# Mutating a minibinder against C-type lectin domain family 4 member K

The target was C-type lectin domain family 4 member K, isoform X2, from Metatheria.

Target sequence: MAPQTERDLQGKNDQLERAKVSNTALQLQNQILIQRISERDIVHGENLYYFSCGKRSWEAAEQFCVSRGSHLTSVTSVEEQNFLYKKANGTYYWIGLSNQNDSGWQWTDGTPYNEAKSKEFWAIGKPSSDNDNNCVHFWANTQKSWNNFLCIFSSQFICKWSCESSGMCRNI

Starting binder sequence: MKLTESQVKSALKHLKEGVEQYHKTKSENIIENIEEAAEDILKALGVENAPEVMAYAREVGDADKFMEYVEELVN

The predicted pose of the binder on its target:
């Protein structure tokens, strides 16, 4: 066996070991990032919620939630509203309610909008009839906490998954 | 990005309502929301030094004076 061939084999072996170390490091980084995301997820009732740290326009926030297999959160009961506004704690969070293209208030997750139930959640004097205030966020630490505002402005946001559809809540 | 005149009026109304809520509750979360929304408005209007302007306005420590300052910059 010629010395040149031995050096070539050693060089390839060294490359393989460096690639293994690099791959292991990337896998660890991914696990750390996944753990950080999971620490922001909150199980409540039959749903999983993500309260963002980052801010996005309403459309970008919905796209983020959709890319994660969810939507901006709907609110379908007093119990759910009370959980959400208390966790929001007066910080602005986009929710999945919008009135774009003169279509009436609609939830992005397809939940039917119930005006009679929802009037307990709108802030006093809201929704405003001001032009272009077509997106809804929490803006107060109280049950009457919904405000409509300009969809282009940046806010934190809440994504919602059903535990049934996600499978994440079954194995506590 | 440039806001329409209607959008500017809506954004300023939003800030004024936030200041009123702050006076009712004295919640620091509300004042933080107002300051962040004001910075977004200033940036959308093309104020180049919006973060520096907001740092100065925050040091004033008076929500009503802050609102007057923002209105002067916008109008």

All structures and binding outcomes described here were computed, and none was tested by experiment.

## Trial 1: Gly18 to Asp

Changing Gly18 to Asp in the binder was predicted to strengthen binding relative to the starting design. The glycine, in helix 1, had only grazed target Trp139. Aspartate formed hydrogen bonds with target Tyr92 and Trp139, although binder His14 stopped packing against Trp139. The tyrosine hydroxyl and tryptophan NH are both donors, so supplying an acceptor probably explained the gain. This design became the reference, the best so far and the basis for further mutation.

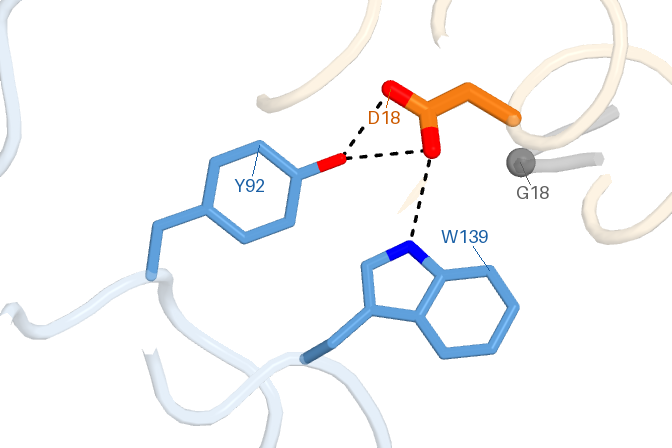
Gly18 to Asp beside target Tyr92 and Trp139, with the old side chain in gray, the new one in orange and target residues in blue. Dashes in these pictures mark polar contacts in a single prediction; the description keeps to bonds found in a majority of the models.

## Trial 2: Glu17 to Ala

Once Glu17 was changed to Ala, the binder was predicted to grip the target more loosely than the reference did. From helix 1, the glutamate had formed a salt bridge with target Lys126 and packed against Trp139. Alanine has neither the charge nor the reach to do the same. The mutant had no reliable modelled pose, so the relative importance of these contacts remained unclear. Glu17 was retained.

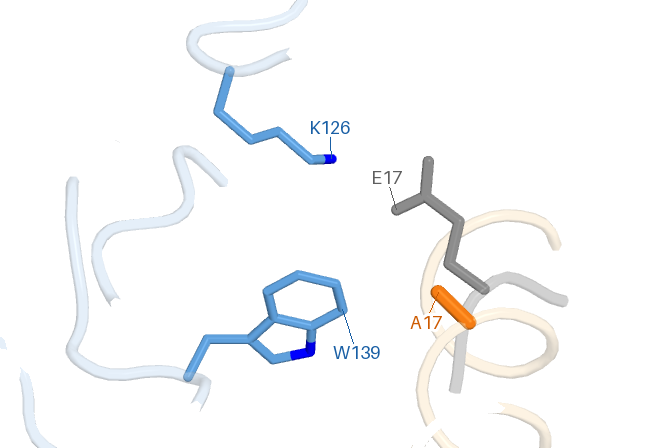
Glu17 to Ala, with target Lys126 and Trp139.

## Trial 3: Leu3 to Phe and Gln7 to His

Together, Leu3 to Phe and Gln7 to His seemed to hurt predicted binding badly. In the reference, Leu3 in the binder's N-terminal loop lay against target Ile152 and Phe153. Gln7, in helix 1, hydrogen-bonded to target Asp132 and packed against it and Leu150. Both mutations replaced a flexible side chain with a rigid ring, but the mutant could not be placed on the target with confidence, and neither change could be blamed alone. The pair was discarded.

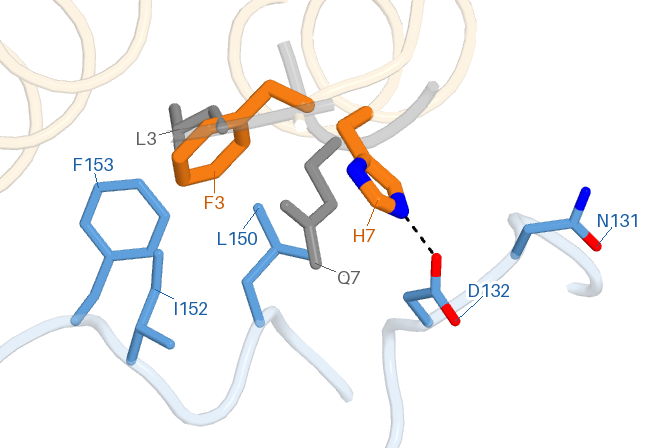
Leu3 to Phe and Gln7 to His, with target Asn131, Asp132, Leu150, Ile152 and Phe153.

## Trial 4: Ala37 to Met

Ala37 to Met in the binder strengthened predicted binding. The alanine, in helix 2, had scarcely reached target Phe153, whereas methionine packed against Tyr92, Phe149 and Phe153. A long, flexible, nonpolar side chain is well suited to settling among aromatic rings. This apparently outweighed the loss of binder Asp40's hydrogen bond to the target Ser154 backbone and of binder Ile41's packing on Phe153. The mutant became the reference.

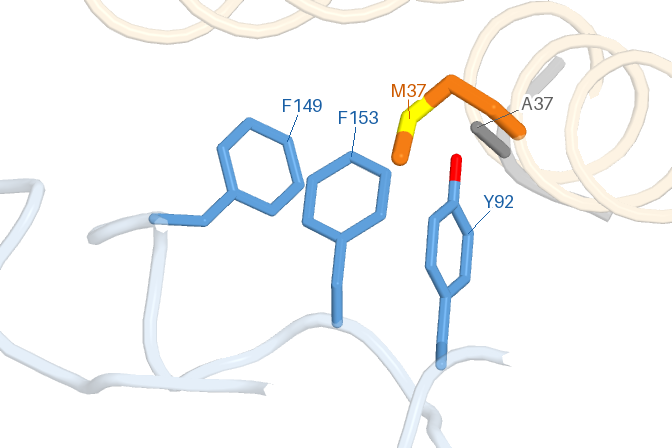
Ala37 to Met, with target Tyr92, Phe149 and Phe153.

## Trial 5: Asn29 to His

With Asn29 changed to His, the binder was expected to hold the target about as tightly as the reference did. The asparagine, in helix 2, had hydrogen-bonded to the backbone of target Asn89. Histidine bonded to Asn89 and Thr91, so one polar side chain seemed able to stand in for another along this target loop. The reference was unchanged.

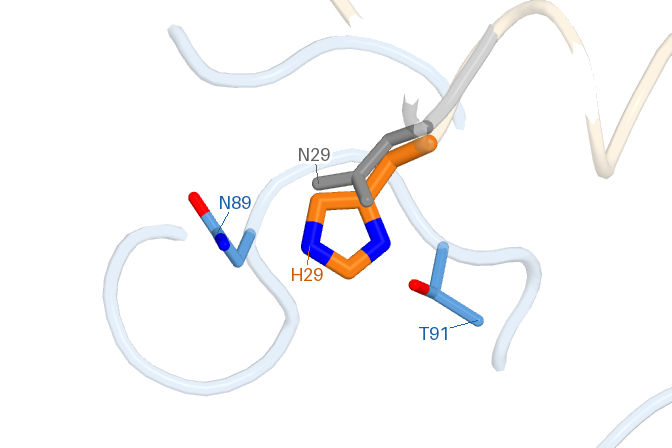
Asn29 to His, with target Asn89 and Thr91.

## Trial 6: Ser10 to Lys

Ser10 to Lys seemed to matter little for predicted binding. The serine, in helix 1, had hydrogen-bonded to target Asn133. Lysine instead packed against target Asp130, Asn131 and Leu150, bonded to the Asn131 backbone and formed a salt bridge with Asp132.

A positive charge suited this acidic loop, but binder Gln7 lost its hydrogen bond to Asp132 and binder Ala11 its packing on target Phe149. The gains and losses may have cancelled. Ser10 was retained.

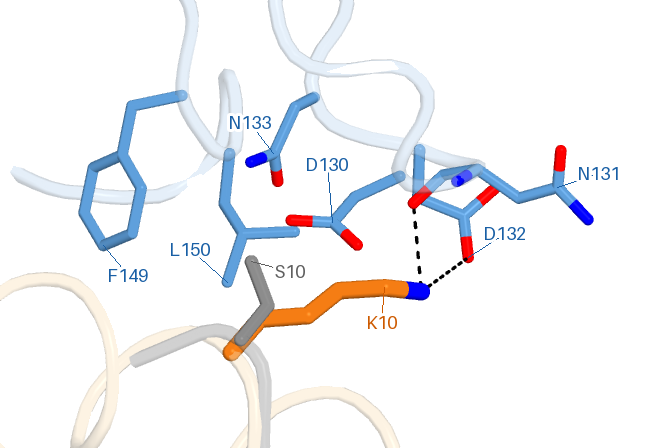
Ser10 to Lys, with target Asp130, Asn131, Asp132, Asn133, Phe149 and Leu150.

## Trial 7: His14 to Glu

Replacing His14 with Glu in the binder was predicted to weaken binding. From helix 1, the histidine had packed against target Tyr92 and Phe149 and hydrogen-bonded to His137 and Asn147. Glutamate kept the Phe149 and Asn147 contacts and formed hydrogen bonds with Tyr92 and Trp139, but lost the His137 bond and the packing on Tyr92. A flat, polar ring probably fitted this partly aromatic site better than a carboxylate. The mutation was dropped.

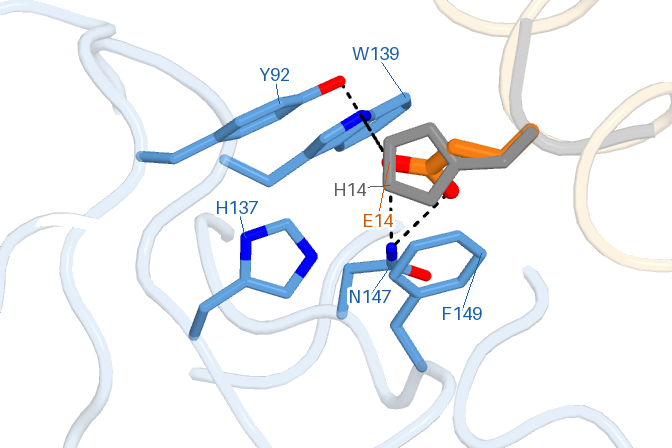
His14 to Glu, with target Tyr92, His137, Trp139, Asn147 and Phe149.

## Trial 8: Glu36 to Asp

After Glu36 was changed to Asp, the binder's predicted grip was about the same as that of the reference. Either residue at this helix 2 position packed against target Lys55 and formed a salt bridge with it, probably because the flexible lysine could accommodate a shorter partner. Binder Asp40 regained its bond to the target Ser154 backbone, and binder Ile41 its packing on Phe153, without evident benefit. Glu36 stayed.

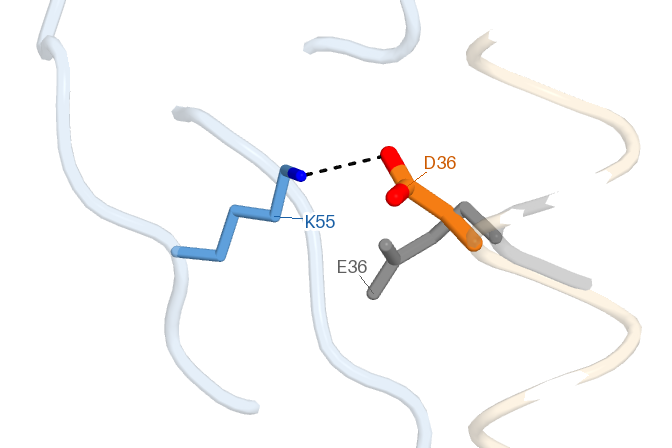
Glu36 to Asp, with target Lys55.

## Trial 9: Gln7 to Arg

Gln7 to Arg appeared to hurt binding in the model. Arginine exchanged the glutamine's hydrogen bond to target Asp132 for a salt bridge and still packed against Leu150, while binder Glu36 lost its packing on target Lys55. These contacts did not clearly explain the decline. A salt bridge need not improve on a hydrogen bond, since charged groups pay a price for shedding water. Gln7 was retained.

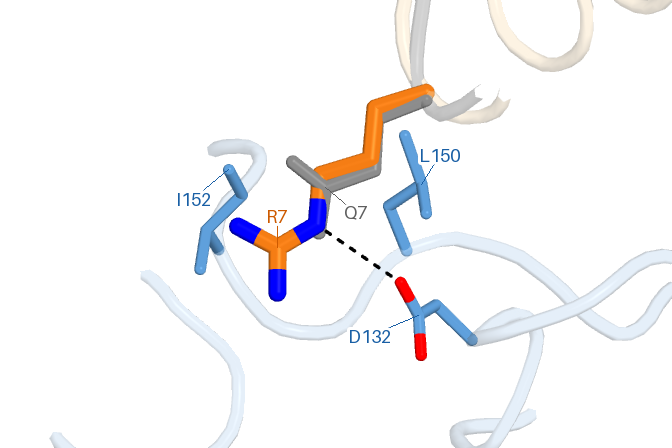
Gln7 to Arg, with target Asp132, Leu150 and Ile152.

## Trial 10: His14 to Asn

His14 to Asn in the binder weakened predicted binding. Asparagine preserved the hydrogen bond to target Asn147 and the packing on Phe149 but, like glutamate, neither bonded to His137 nor packed against Tyr92. Target Phe153 also lost contact with binder Met37 and gained it with binder Ile41. Since a neutral and a charged replacement both fell short, the histidine's particular shape and bonding seemed to matter. The reference stood.

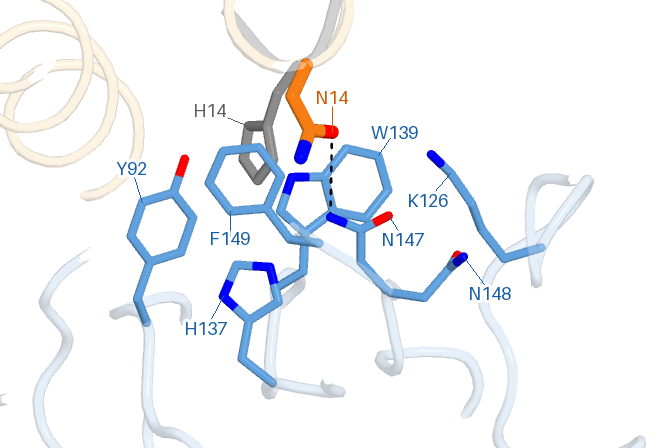
His14 to Asn, with target Tyr92, Lys126, His137, Trp139, Asn147, Asn148 and Phe149.

## Trial 11: Tyr22 to Leu and Thr25 to Glu

Once Tyr22 was changed to Leu and Thr25 to Glu, the binder was predicted to grip the target far more tightly than the reference did. Neither position, in helix 1 and the following loop respectively, touched the target consistently before or after.

Elsewhere, binder Ser10, Ile30 and Asn33 gained packing on target Leu150, Gly90 and Thr91, respectively. Binder Leu3 left target Ile152 and Phe153, and binder Ala11 left Phe149. The mutations may have altered how the helices sat on the target, but the contacts did not account for so large a gain, and neither mutation was tried alone. Both were carried into the new reference.

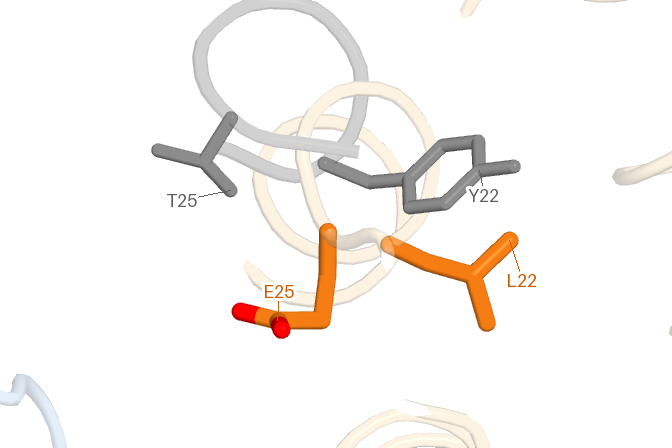
Tyr22 to Leu and Thr25 to Glu, with no target residue near enough to be drawn.

## Trial 12: Gln7 to His and Glu17 to Asn

The combination of Gln7 to His and Glu17 to Asn seemed to make little difference to predicted binding. His7 kept the packing on target Asp132 and Leu150 and added a hydrogen bond to Asp132. Asn17 still packed against target Trp139 but lost the salt bridge to Lys126. Binder His14 gained packing on target His137, binder Ile30 shifted from target Gly90 to Asn89 and Thr91, and binder Ser10 left Leu150.

The Lys126 salt bridge was thus dispensable in this setting, although one mutation may have offset the other. Alanine's poorer showing at position 17 might have reflected its short reach toward Trp139. Neither mutation was kept.

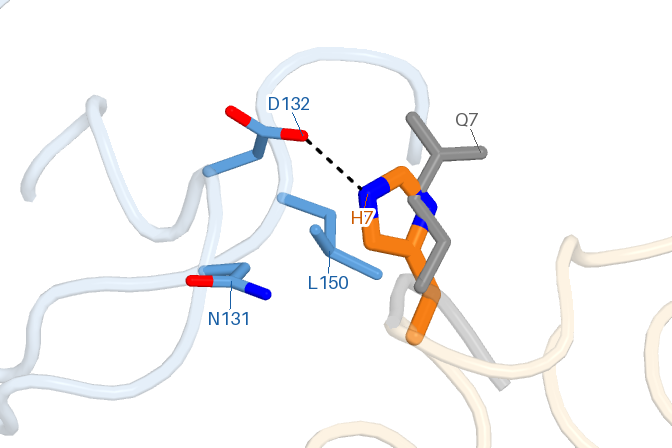
Gln7 to His, with target Asn131, Asp132 and Leu150.

## Trial 13: Ile34 to Leu

Ile34 to Leu in the binder was predicted to weaken binding greatly. The isoleucine, in helix 2, had packed against target Tyr92, which leucine only brushed. Binder Asn33 traded its backbone partner, target Tyr92, for Asn89. Binder Ile30 moved from target Gly90 to Asn141, binder Gln7 lost its packing on Asp132, and binder Asp18 gained a bond to Trp139. As leucine and isoleucine are isomers, the position of the branch probably mattered more than size. Ile34 was retained.

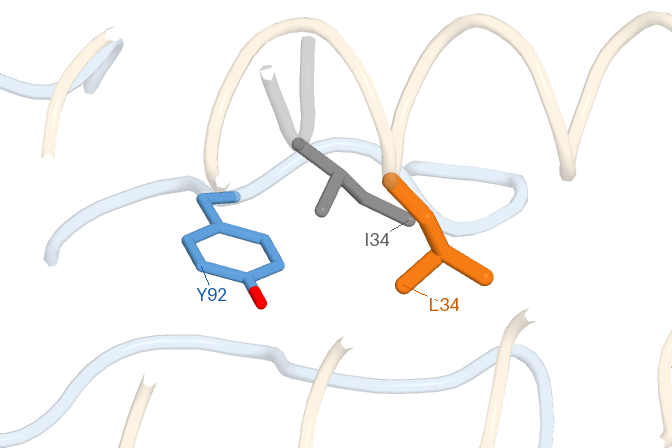
Ile34 to Leu, with target Tyr92.

## Trial 14: Asp18 to Pro and Val60 to Thr

With Asp18 changed to Pro and Val60 to Thr, the binder's modelled grip was much looser than that of the reference. Asp18 had hydrogen-bonded to and packed against target Tyr92, whereas proline only packed against Trp139. Position 60, in helix 3, made no lasting target contact with either residue.

Binder His14 and Asn33 lost their bonds to target His137 and the Tyr92 backbone, and new contacts, including a salt bridge from binder Asp40 to target Lys55, did not compensate. Proline may have distorted helix 1, while threonine may have destabilized the fold. The effects could not be separated, and both mutations were discarded.

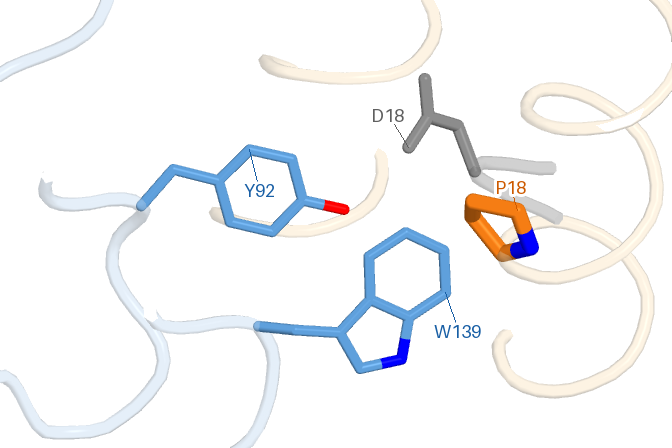
Asp18 to Pro, with target Tyr92 and Trp139.

## Trial 15: Asn33 to Ser

Asn33 to Ser had little apparent effect on computed binding. At this helix 2 position, serine preserved the packing on target Thr91 and the hydrogen bond to the Tyr92 backbone, giving up the bond to Gln156. That bond therefore seemed to contribute little, and a smaller polar residue sufficed. The reference kept Asn33.

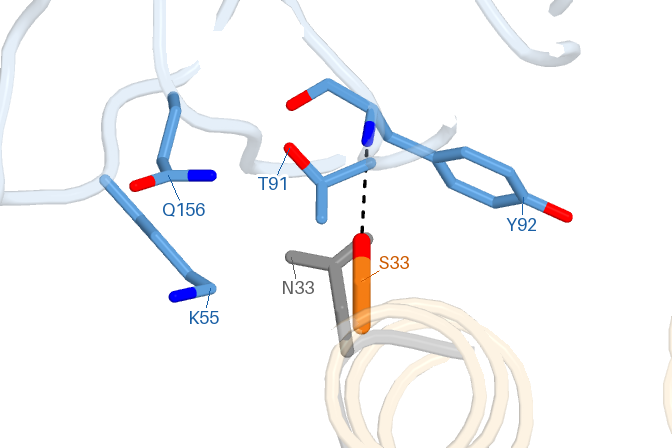
Asn33 to Ser, with target Lys55, Thr91, Tyr92 and Gln156.

## Trial 16: Ile30 to Ser

Ile30 to Ser in the binder left predicted binding essentially as it was. The isoleucine, in helix 2, had rested on target Gly90, and serine touched both Gly90 and Thr91. This stretch of target loop apparently did not require a large hydrophobic partner. The mutation was not carried forward.

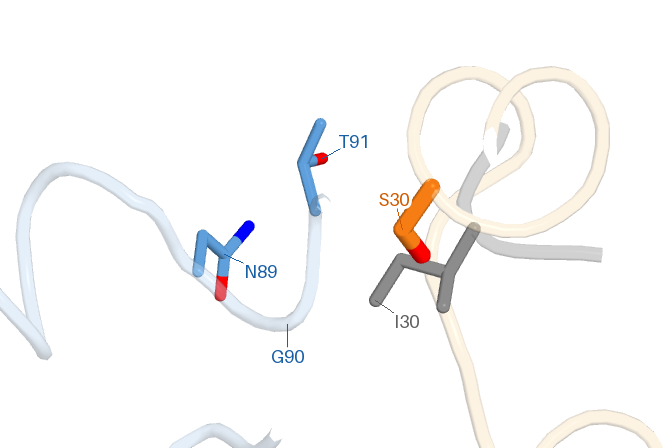
Ile30 to Ser, with target Asn89, Gly90 and Thr91.

## Trial 17: Ile34 to Met

Once Ile34 was changed to Met, the binder was expected to hold the target more loosely than the reference did. Methionine lost the packing on target Tyr92 and only grazed Gly90. As with leucine, binder Ile30 moved from target Gly90 to Asn141, and binder Gln7 no longer packed on Asp132. Binder Asp18 and Gln21 gained contacts with target Trp139, while binder Met1 left Phe153. Both replacements suggested that isoleucine's branch near the backbone helped seat the helix against Tyr92. Ile34 stayed.

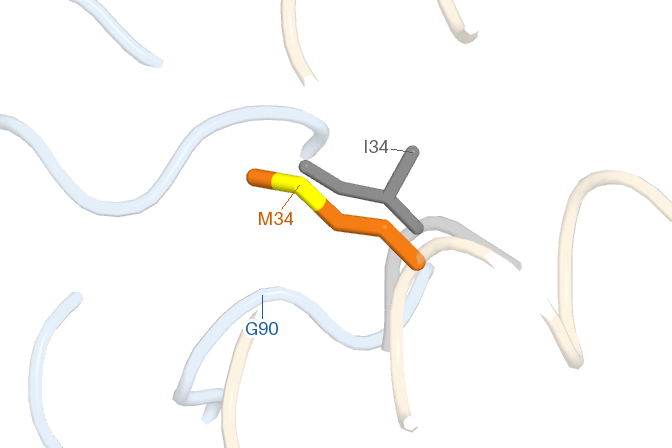
Ile34 to Met, with target Gly90 and the old binder superimposed on the new pose.

## Trial 18: Met37 to Phe and Ala57 to Phe

Met37 to Phe together with Ala57 to Phe seemed to hurt predicted binding severely. Met37 had packed against target Tyr92 and Phe153, while Ala57, in helix 3, had no persistent target contact. No dependable pose emerged for the mutant. A rigid ring might have crowded either the aromatic patch at position 37 or the binder's own fold at position 57, and the trial could not distinguish these possibilities. Neither mutation was kept.

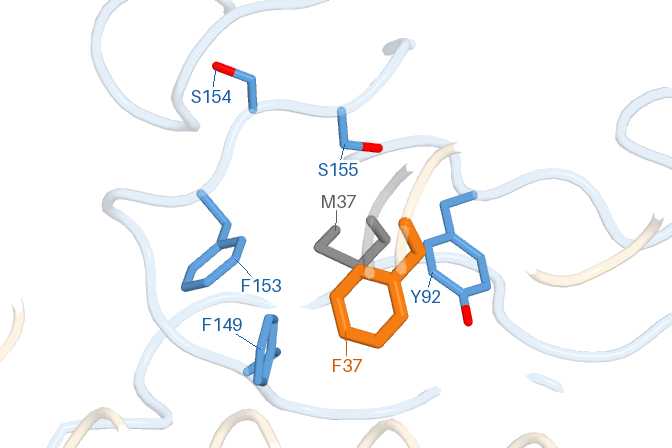
Met37 to Phe, with target Tyr92, Phe149, Phe153, Ser154 and Ser155.

## The final design

The best design was the reference established in trial 11, carrying Gly18 to Asp, Tyr22 to Leu, Thr25 to Glu and Ala37 to Met. Its interface was modelled with confidence, and its predicted binding was far better than that of the starting design.

Final binder sequence: MKLTESQVKSALKHLKEDVEQLHKEKSENIIENIEEMAEDILKALGVENAPEVMAYAREVGDADKFMEYVEELVN

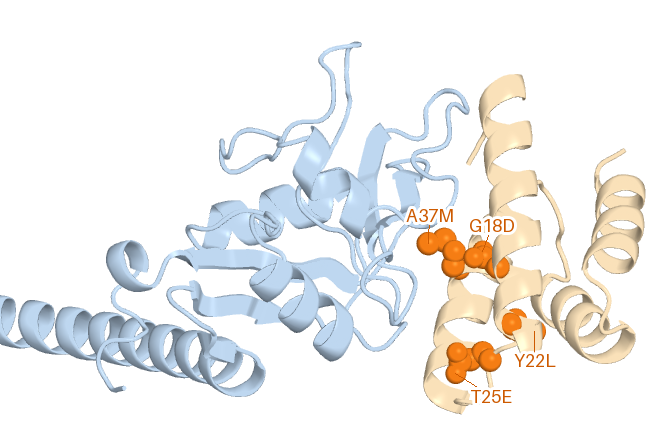
The final complex, with the target in pale blue, the binder in pale orange and side chains that differ from the start as orange spheres.

## What the target wanted from a binder

The predictions favored close packing by helices 1 and 2 around target Tyr92, Phe149 and Phe153. In the binder, this meant a polar ring, histidine, at position 14; an acceptor, aspartate, at 18; branched isoleucine at 34; and flexible methionine at 37. Met1, Asp40, Ile41 and Ala44 also covered target Phe153, though they were never mutated. Leu22 and Glu25 were favored as a pair despite making no steady target contact.

The surrounding positions were more forgiving. The models accepted either acid at binder position 36 opposite target Lys55, and alternative polar residues at 10, 29, 30 and 33. Positions 7 and 17 were adequately served by polar side chains long enough to reach target Asp132 and Trp139, respectively.

The predictions disfavored the tested replacements of binder His14 and Ile34, as well as Ala17 and Arg7. They strongly disfavored the pairs Phe3 with His7, Pro18 with Thr60, and Phe37 with Phe57. Overall, they favored preserving the fit around target Tyr92 over adding salt bridges at the edges.